The target is a luciferase-like domain-containing protein from Actinomycetes, possibly a single domain of the full protein.

Target sequence: MKKFGFLSFGHYAIGHQCGITAADSLKQSLDFAQAADNLGVNGAYFRVHHFAPQAASPIPIMSAIAGSTKHIEVGTGVIDMRYENPYYLAEEAAALDLLSDGRVALGVSRGSPEPAKDGWRAFGYDAEQKNGSDMARRKFLQLLSAVRGEAVAEADTLERQYPQMYQPGTPLPIFPHSPASTGGFGGAPAPTPPPCRPPRTASTS

The binder is a 75-residue minibinder that starts as: MRYLEVVLDAKKRKVKMTVEYDDGSEEKATIDLRNYDKQTIEFFNYDEDTGEYISGIFYITPDPKNPSKVKLVAN

Predicted starting complex, target first:
């Protein structure tokens, strides 16, 4: 079955550059996604870049779209796992998937070249490999584990719990859990823009 | 439902779409981009069964030196 969608790059102008503002870029993307939803467009996806004049965090715009649309899938192409806490991302994605009745599709990557030198270090992360790909792979496995409902922590002593909910040592998953996320987000493969792309028509950027 | 044709008219800031429903009926629609300016957007078709991915990347501008009808056609 063929799916039709769009990927917004989220660019805006800064300083004395000609162009739109960050606020205009976000509002235009929201308005476009709402119009697309009314027409049965299958998906609205957002490019994620850090340290650039683009809408870096995807969760705010995805949440605005998911909460104001009925049918359109909302996703990323792609989150850079070097910049994410995988458990926090799992919490956000699950809550958003519940709010949208299963319309979340997460595209993720191990990262690509970008303007900042090791910019993910400013986010508090470290890696053994120079490009951070070992960290990104580890984080991706943690994300998959969390969204599947696997335990990532354990309950403390009853004295330290408030309220007292669990026997000490009880394995604890990330909450909330979306039933639609058992196999990962997006029941069908979302178009995840990889470093390599399929053949396409002519374009400029 | 499937998309038969998507036409971006960047000069007029419109996306025109033709959709075919499972019963063979068609719908034509226009998405207005009046304030969608100086941004890059990708439109794509993805085949879930084959994994085929057809896309085009467009820089949307009212610049009359870049006249602009571009079609993305579903197979």
């Amino acid at each position: 079955m063929k799916k039709f969608g769009f990927l917004s790059f989220g660019h805006y102008a800064i300083g004395h550059q000609c162009g739109i503002t960050a606020a205009d870029s976000l509002k235009q993307s929201l308005d476009f996604a709402q119009a697309a939803d009314n027409l049965g467009v299958n998906g609205a996806y957002f490019r994620v870049h850090h340290f650039a004049p683009q809408a870096a965090s995807p969760i705010p715009i995805m949440s605005a779209i998911a909460g104001s649309t009925k049918h359109i899938e909302v996703g990323t192409g792609v989150i850079d796992m070097r910049y994410e806490n995988p458990y926090y991302l799992a919490e956000e994605a699950a809550a958003l998937d519940l709010l949208s009745d299963g319309r979340v599709a997460l595209g993720v990557s191990r990262g690509s070249p970008e303007p900042a030198k090791d910019g993910w270090r400013a986010f508090g992360y470290d890696a053994e490999q120079k490009n951070g790909s070992d960290m990104a792979r580890r984080k991706f496995l943690q994300l998959l584990s969390a969204v599947r409902g696997e335990a990532v922590a354990e309950a403390d002593t009853l004295e330290r719990q408030y309220p007292q909910m669990y026997q000490p040592g009880t394995p604890l998953p990330i909450f909330p859990h979306s039933p639609a996320s058992t196999g990962g987000f997006g029941g069908a493969p979302a178009p995840t823009p990889p470093p390599c792309r399929p053949p396409r028509t002519a374009s400029t950027s | 439902m499937r998309y038969l044709e998507v036409v971006l008219d960047a000069k007029k800031r419109k996306v025109k779409m033709t959709v075919e429903y499972d019963d063979g009926s068609e719908e034509k629609a226009t998405i207005d981009l009046r304030n969608y300016d100086k941004q890059t957007i990708e439109f794509f078709n993805y085949d879930e069964d084959t994994g085929e991915y057809i896309s085009g990347i467009f820089y949307i501008t009212p610049d009359p030196k870049n006249p602009s009808k571009v079609k993305l056609v579903a197979n």

The site lies near the target's N-terminus and takes in the strand from K2 to S8, nearby loops, and a helix that includes Q28, F32 and L39. Every structure and binding effect here is computed, a judgment from a model of the interface rather than a measurement. Each step makes changes to the working design, the best so far, and is compared with it. The starting binder has no reliably predicted position on the target.

Would you expect Y36I+N45V to be a gain or a loss for binding?

A gain, by prediction. The binder now settles on the target, with its loop residue I36 against target F32 and its fourth-strand V45 against target K2 and F4. Valine favors strands and suits a nonpolar neighbor better than asparagine does, which may help, though the credit cannot be divided. This becomes the working design.

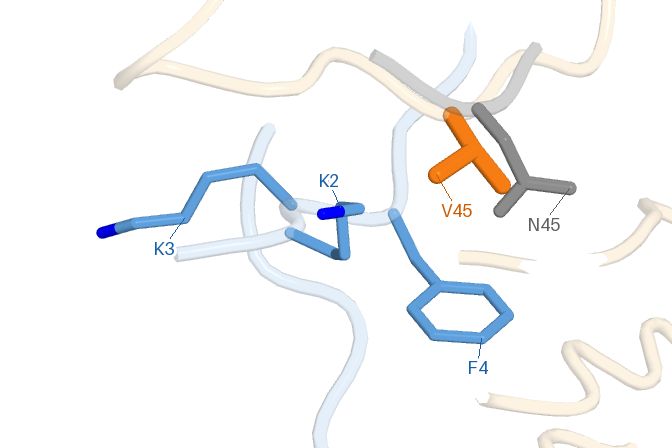
N45V beside target K2, K3 and F4, with the old side chain gray, the new one orange and target residues blue. These views use one predicted model apiece and draw its polar contacts as dashes; some don't hold up in repeat predictions, and the text doesn't count them.

True or false: D37G+Y46R would boost the binder's predicted affinity.

False; it falls sharply, and no dependable placement remains. The backbone of binder D37, in a loop, had hydrogen-bonded to target Q28, while fourth-strand Y46 paired backbone to backbone with target K3. Glycine may loosen the loop, and arginine may be repelled by K3. Neither change is kept.

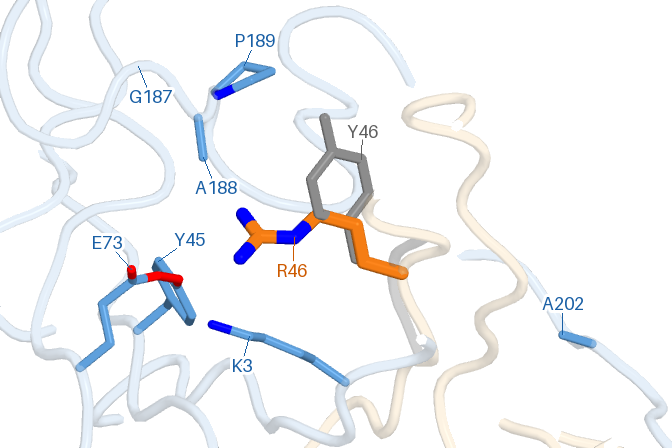
Y46R with target K3, Y45 and E73.

Is Y21F+E42D+I57K neutral as far as binding goes?

No, it is predicted to be very detrimental. In the binder's strands, Y21 had rested on target K2, E42 had paired with the backbone of target L7, and I57 had grazed target F9. The model can no longer place the binder. Aspartate is a poor strand former and might disturb the pairing, but the other changes are suspects too.

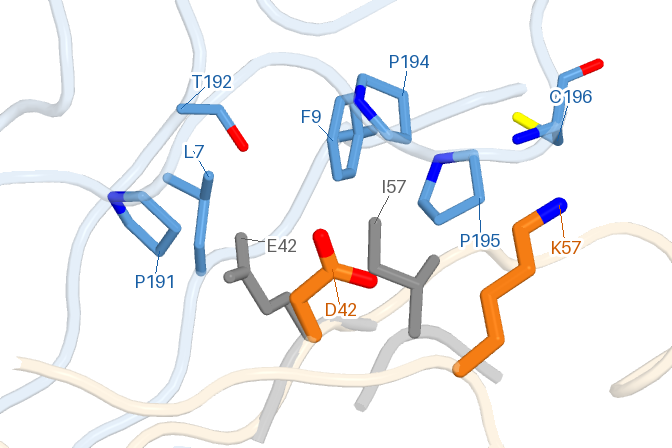
E42D and I57K with target L7, F9 and P191.

True or false: Y46H+S55L strengthens binding in the model.

False; predicted binding gets much weaker, and the binder's position becomes uncertain. Binder Y46 had paired with target K3, whereas S55, in the fifth strand, had no lasting contact. Histidine keeps the same backbone bonding groups, so the contacts alone do not explain the loss.

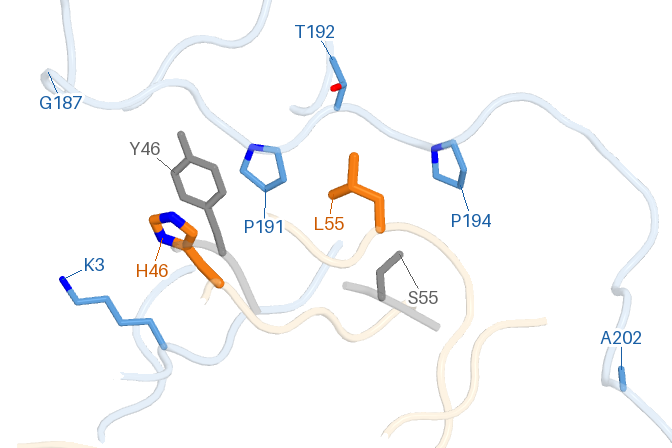
Y46H and S55L with target K3, G187 and P191.

Tell me whether L4M+F44E affects how the binder binds.

It seems to: predicted binding weakens, with no clear docking left. Binder L4, in the first strand, made no consistent contact. Binder F44, in the fourth, paired with target G5 and laid its ring against target G5, F6 and Y45. A charged glutamate is probably a poor substitute on that largely nonpolar surface.

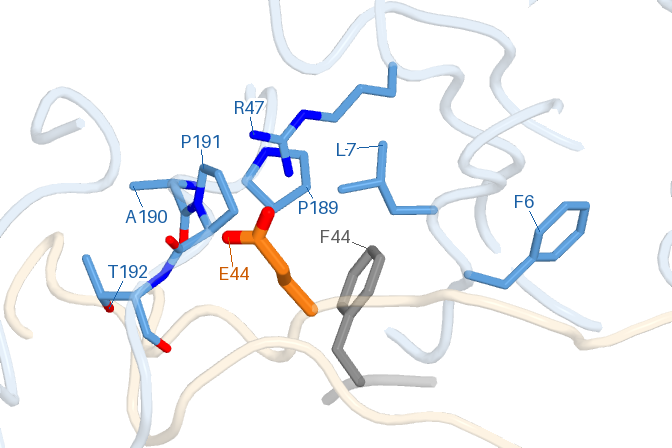
F44E, laid onto the earlier design's pose, with target F6, L7 and R47.

What's the binding verdict on Y46I+G51V+S55M?

Strongly unfavorable, by prediction. The pairing of binder position 46 with target K3 can no longer be placed with confidence. Binder G51 and S55, in the fifth strand, had no regular target contact. Isoleucine usually suits strands, so the enlarged residues at 51 and 55 may be straining the binder's own fold.

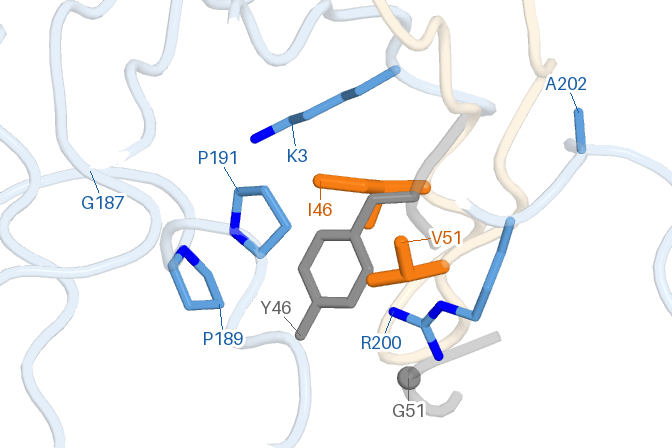
Y46I and G51V with target K3, G187 and P189.

In your view, is I41M+E42R a gain or a loss?

A large predicted loss, leaving the binder without a settled position. In its fourth strand, I41 had nestled against target F6 and F32, and E42 had paired with target L7. Flexible methionine may fit those rings less well than branched isoleucine, and arginine reverses the charge next door. Either could be responsible.

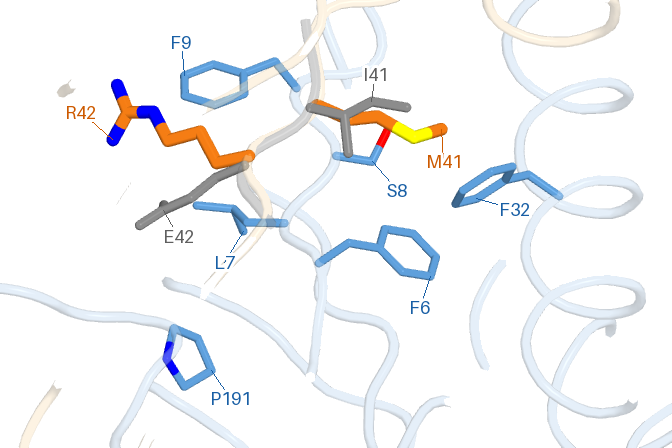
I41M and E42R with target F6, L7 and F32.

True or false: D37G+Y46E would raise the computed affinity.

False; it drops steeply. The binder's backbone bonds from position 37 to target Q28 and from 46 to target K3 give way to an uncertain placement. Opposite charges at 46 have now fared equally badly alongside D37G, which casts suspicion on the glycine without clearing either partner.

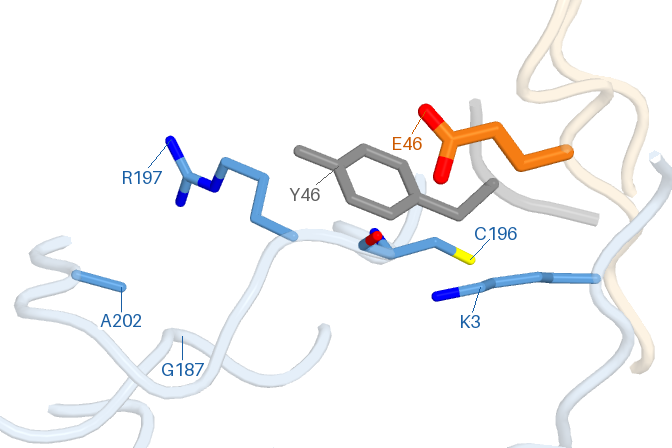
Y46E with target K3, G187 and R197.

Is K38E+F44Q a neutral change for binding?

No, the model finds it highly detrimental and cannot dock the binder reliably. Binder loop residue K38 had touched target G19, and F44 had covered target G5, F6 and Y45. Uncharged glutamine does not rescue position 44, hinting that the nonpolar ring matters, although the charge reversal at 38 may contribute.

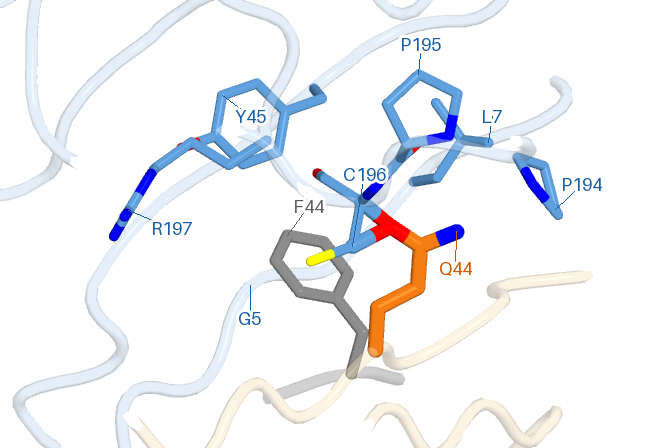
F44Q with target G5, L7 and Y45.

True or false: F43Y+V45A is expected to strengthen binding.

False; predicted binding is far weaker, with no stable placement. In the binder's fourth strand, F43 had sat against target F6 and F32, and V45 against target K2 and F4. Tyrosine may push a hydroxyl into a greasy patch, while alanine offers less packing surface and less strand preference. The working design still carries only Y36I+N45V.

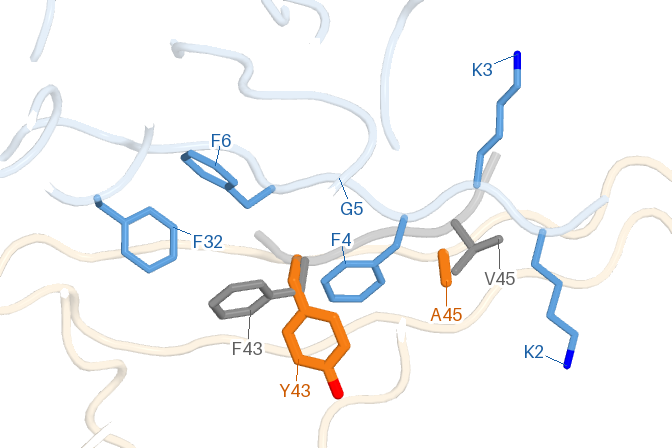
F43Y and V45A with target K2, F4, F6 and F32.

Does A29R+Y46V affect how the binder binds?

It appears to: predicted binding improves. Binder A29, in the third strand, had no sustained contact, but R29 reaches target L39, lying against it and hydrogen-bonding to its backbone. Binder V46 keeps the pairing with target K3, so tyrosine is not essential there.

The binder also shifts. Its Y3 gains contacts with target K3, F4 and G40, while its Y21 leaves target K2 and its V45 leaves target F4. Arginine's reach and valine's strand preference could both help, and both join the working design.

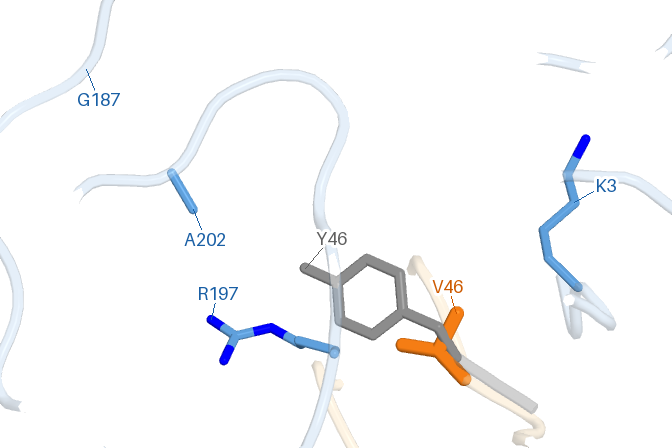
Y46V with target K3, G187 and R197.

What's the verdict on R29A+I31R?

Very unfavorable: predicted binding is much weaker and the docking becomes unreliable. Alanine cannot make binder R29's contacts with target L39. Binder I31, in the same strand, had leaned on target F32 and L39, an unwelcoming spot for a charge. Since A29 allowed docking earlier, I31R is the likelier culprit.

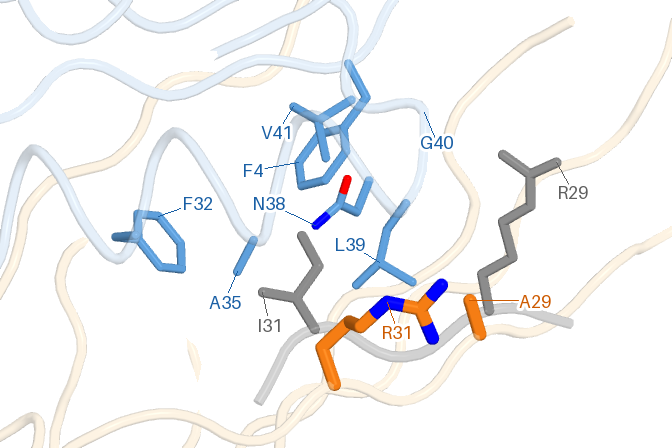
R29A and I31R, laid onto the earlier design's pose, with target F32, A35 and L39.

Would you call M17F+D37Q+E48R a gain or a loss?

A large loss, by prediction, despite new contacts. In the binder's second strand, M17 touched target F4, and F17 adds target L39 and V41. In the loops, binder Q37 retains the backbone bond to target Q28, while R48 keeps its contacts with target M1 and K3 and adds a salt bridge to target E73.

Elsewhere, binder Q39 picks up target G10, but binder Y3, V15 and I57 lose contacts with target G40, F4 and F9 respectively. The bulkier ring may displace its neighbors, though the contacts leave the size of the loss unexplained. The changes are dropped.

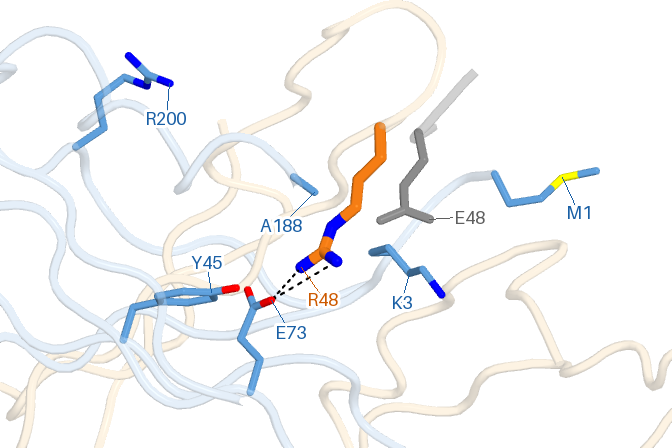
E48R with target M1, K3 and E73.

True or false: A10P+Q39L+P67N would boost predicted affinity.

True, it rises greatly. Binder Q39, in the fourth strand, had touched target I20 and hydrogen-bonded to target S25 and the backbone of H11. Binder L39 instead packs against target F32, plausibly extending the nonpolar core of the interface. Binder loop positions 10 and 67 make no steady contact before or after, but could act through the fold.

The binder shifts again: its M1 meets target F4 and G40, its L4 meets target F4, and its Y3 lets go. All three changes enter the working design.

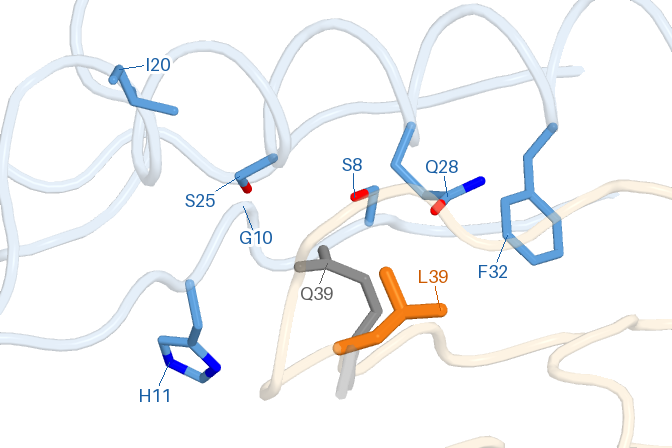
Q39L with target H11, I20, S25 and F32.

Is I31V+L72T neutral for binding?

No, it is predicted to be severely detrimental. Binder I31 packed against target F32 and A35, while the shorter V31 touches target D31 and F32. Position 72, in the binder's sixth strand, only brushes target F4 either way. Around target Q28, binder D32, R34 and I36 lose contacts as binder L33 and L39 gain them. A smaller side chain may let this region slip, though polar threonine could also unsettle the fold.

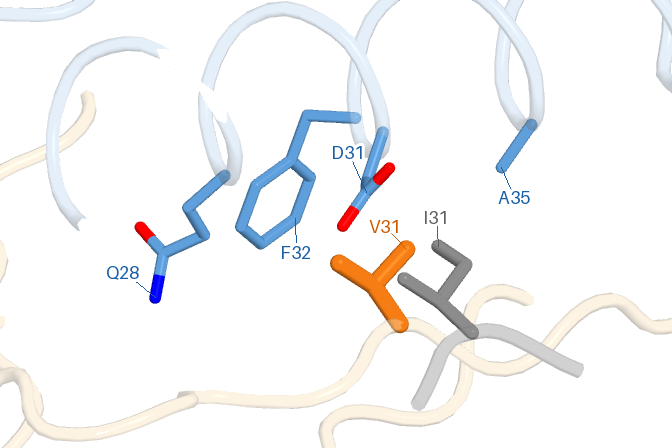
I31V with target Q28, D31, F32 and A35.

The best design overall carries A10P+A29R+Y36I+Q39L+N45V+Y46V+P67N. It has a confidently modelled interface and is predicted to bind far better than the start.

Final sequence: MRYLEVVLDPKKRKVKMTVEYDDGSEEKRTIDLRNIDKLTIEFFVVDEDTGEYISGIFYITPDPKNNSKVKLVAN

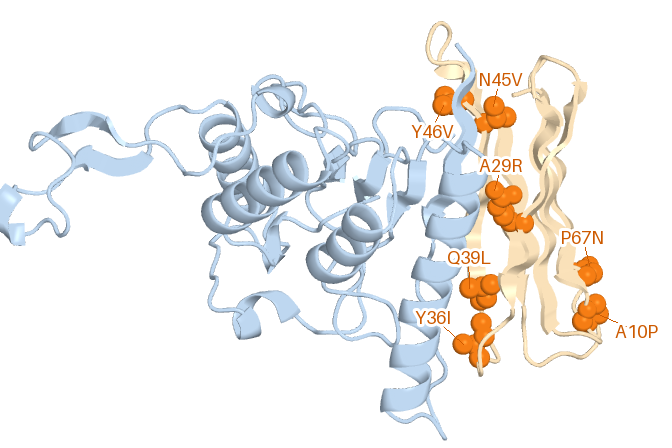
The final complex, with the target pale blue, the binder pale orange and side chains that differ from the start as orange spheres.

The predictions favor a binder that lays a strand along the target's first strand. Binder T40, E42, F44, V46 and E48 pair through their backbones with target F9, L7, G5, K3 and M1 respectively. Strand-friendly side chains appear to suit this stretch, with a nonpolar ring at 44 and valine at 45 and 46.

They also favor nonpolar cover for the target's hydrophobic face. Binder V15, I31, L39, I41 and F43 gather around target F32, with I41 and F43 also meeting target F6. Binder M1, L4 and V45 cover target F4, and binder M17, V19 and the long side chain of R29 meet target L39. At the rim, binder R34 and D47 form salt bridges with target D31 and K2, and the backbones of binder D32 and R34 bond to target Q28.

The predictions argue against polar groups at binder positions 31, 43 and 44, smaller side chains at 31 and 45, and glycine at 37, and they give no reason to trust an added salt bridge on its own. Every step combined changes, so these preferences remain inferences.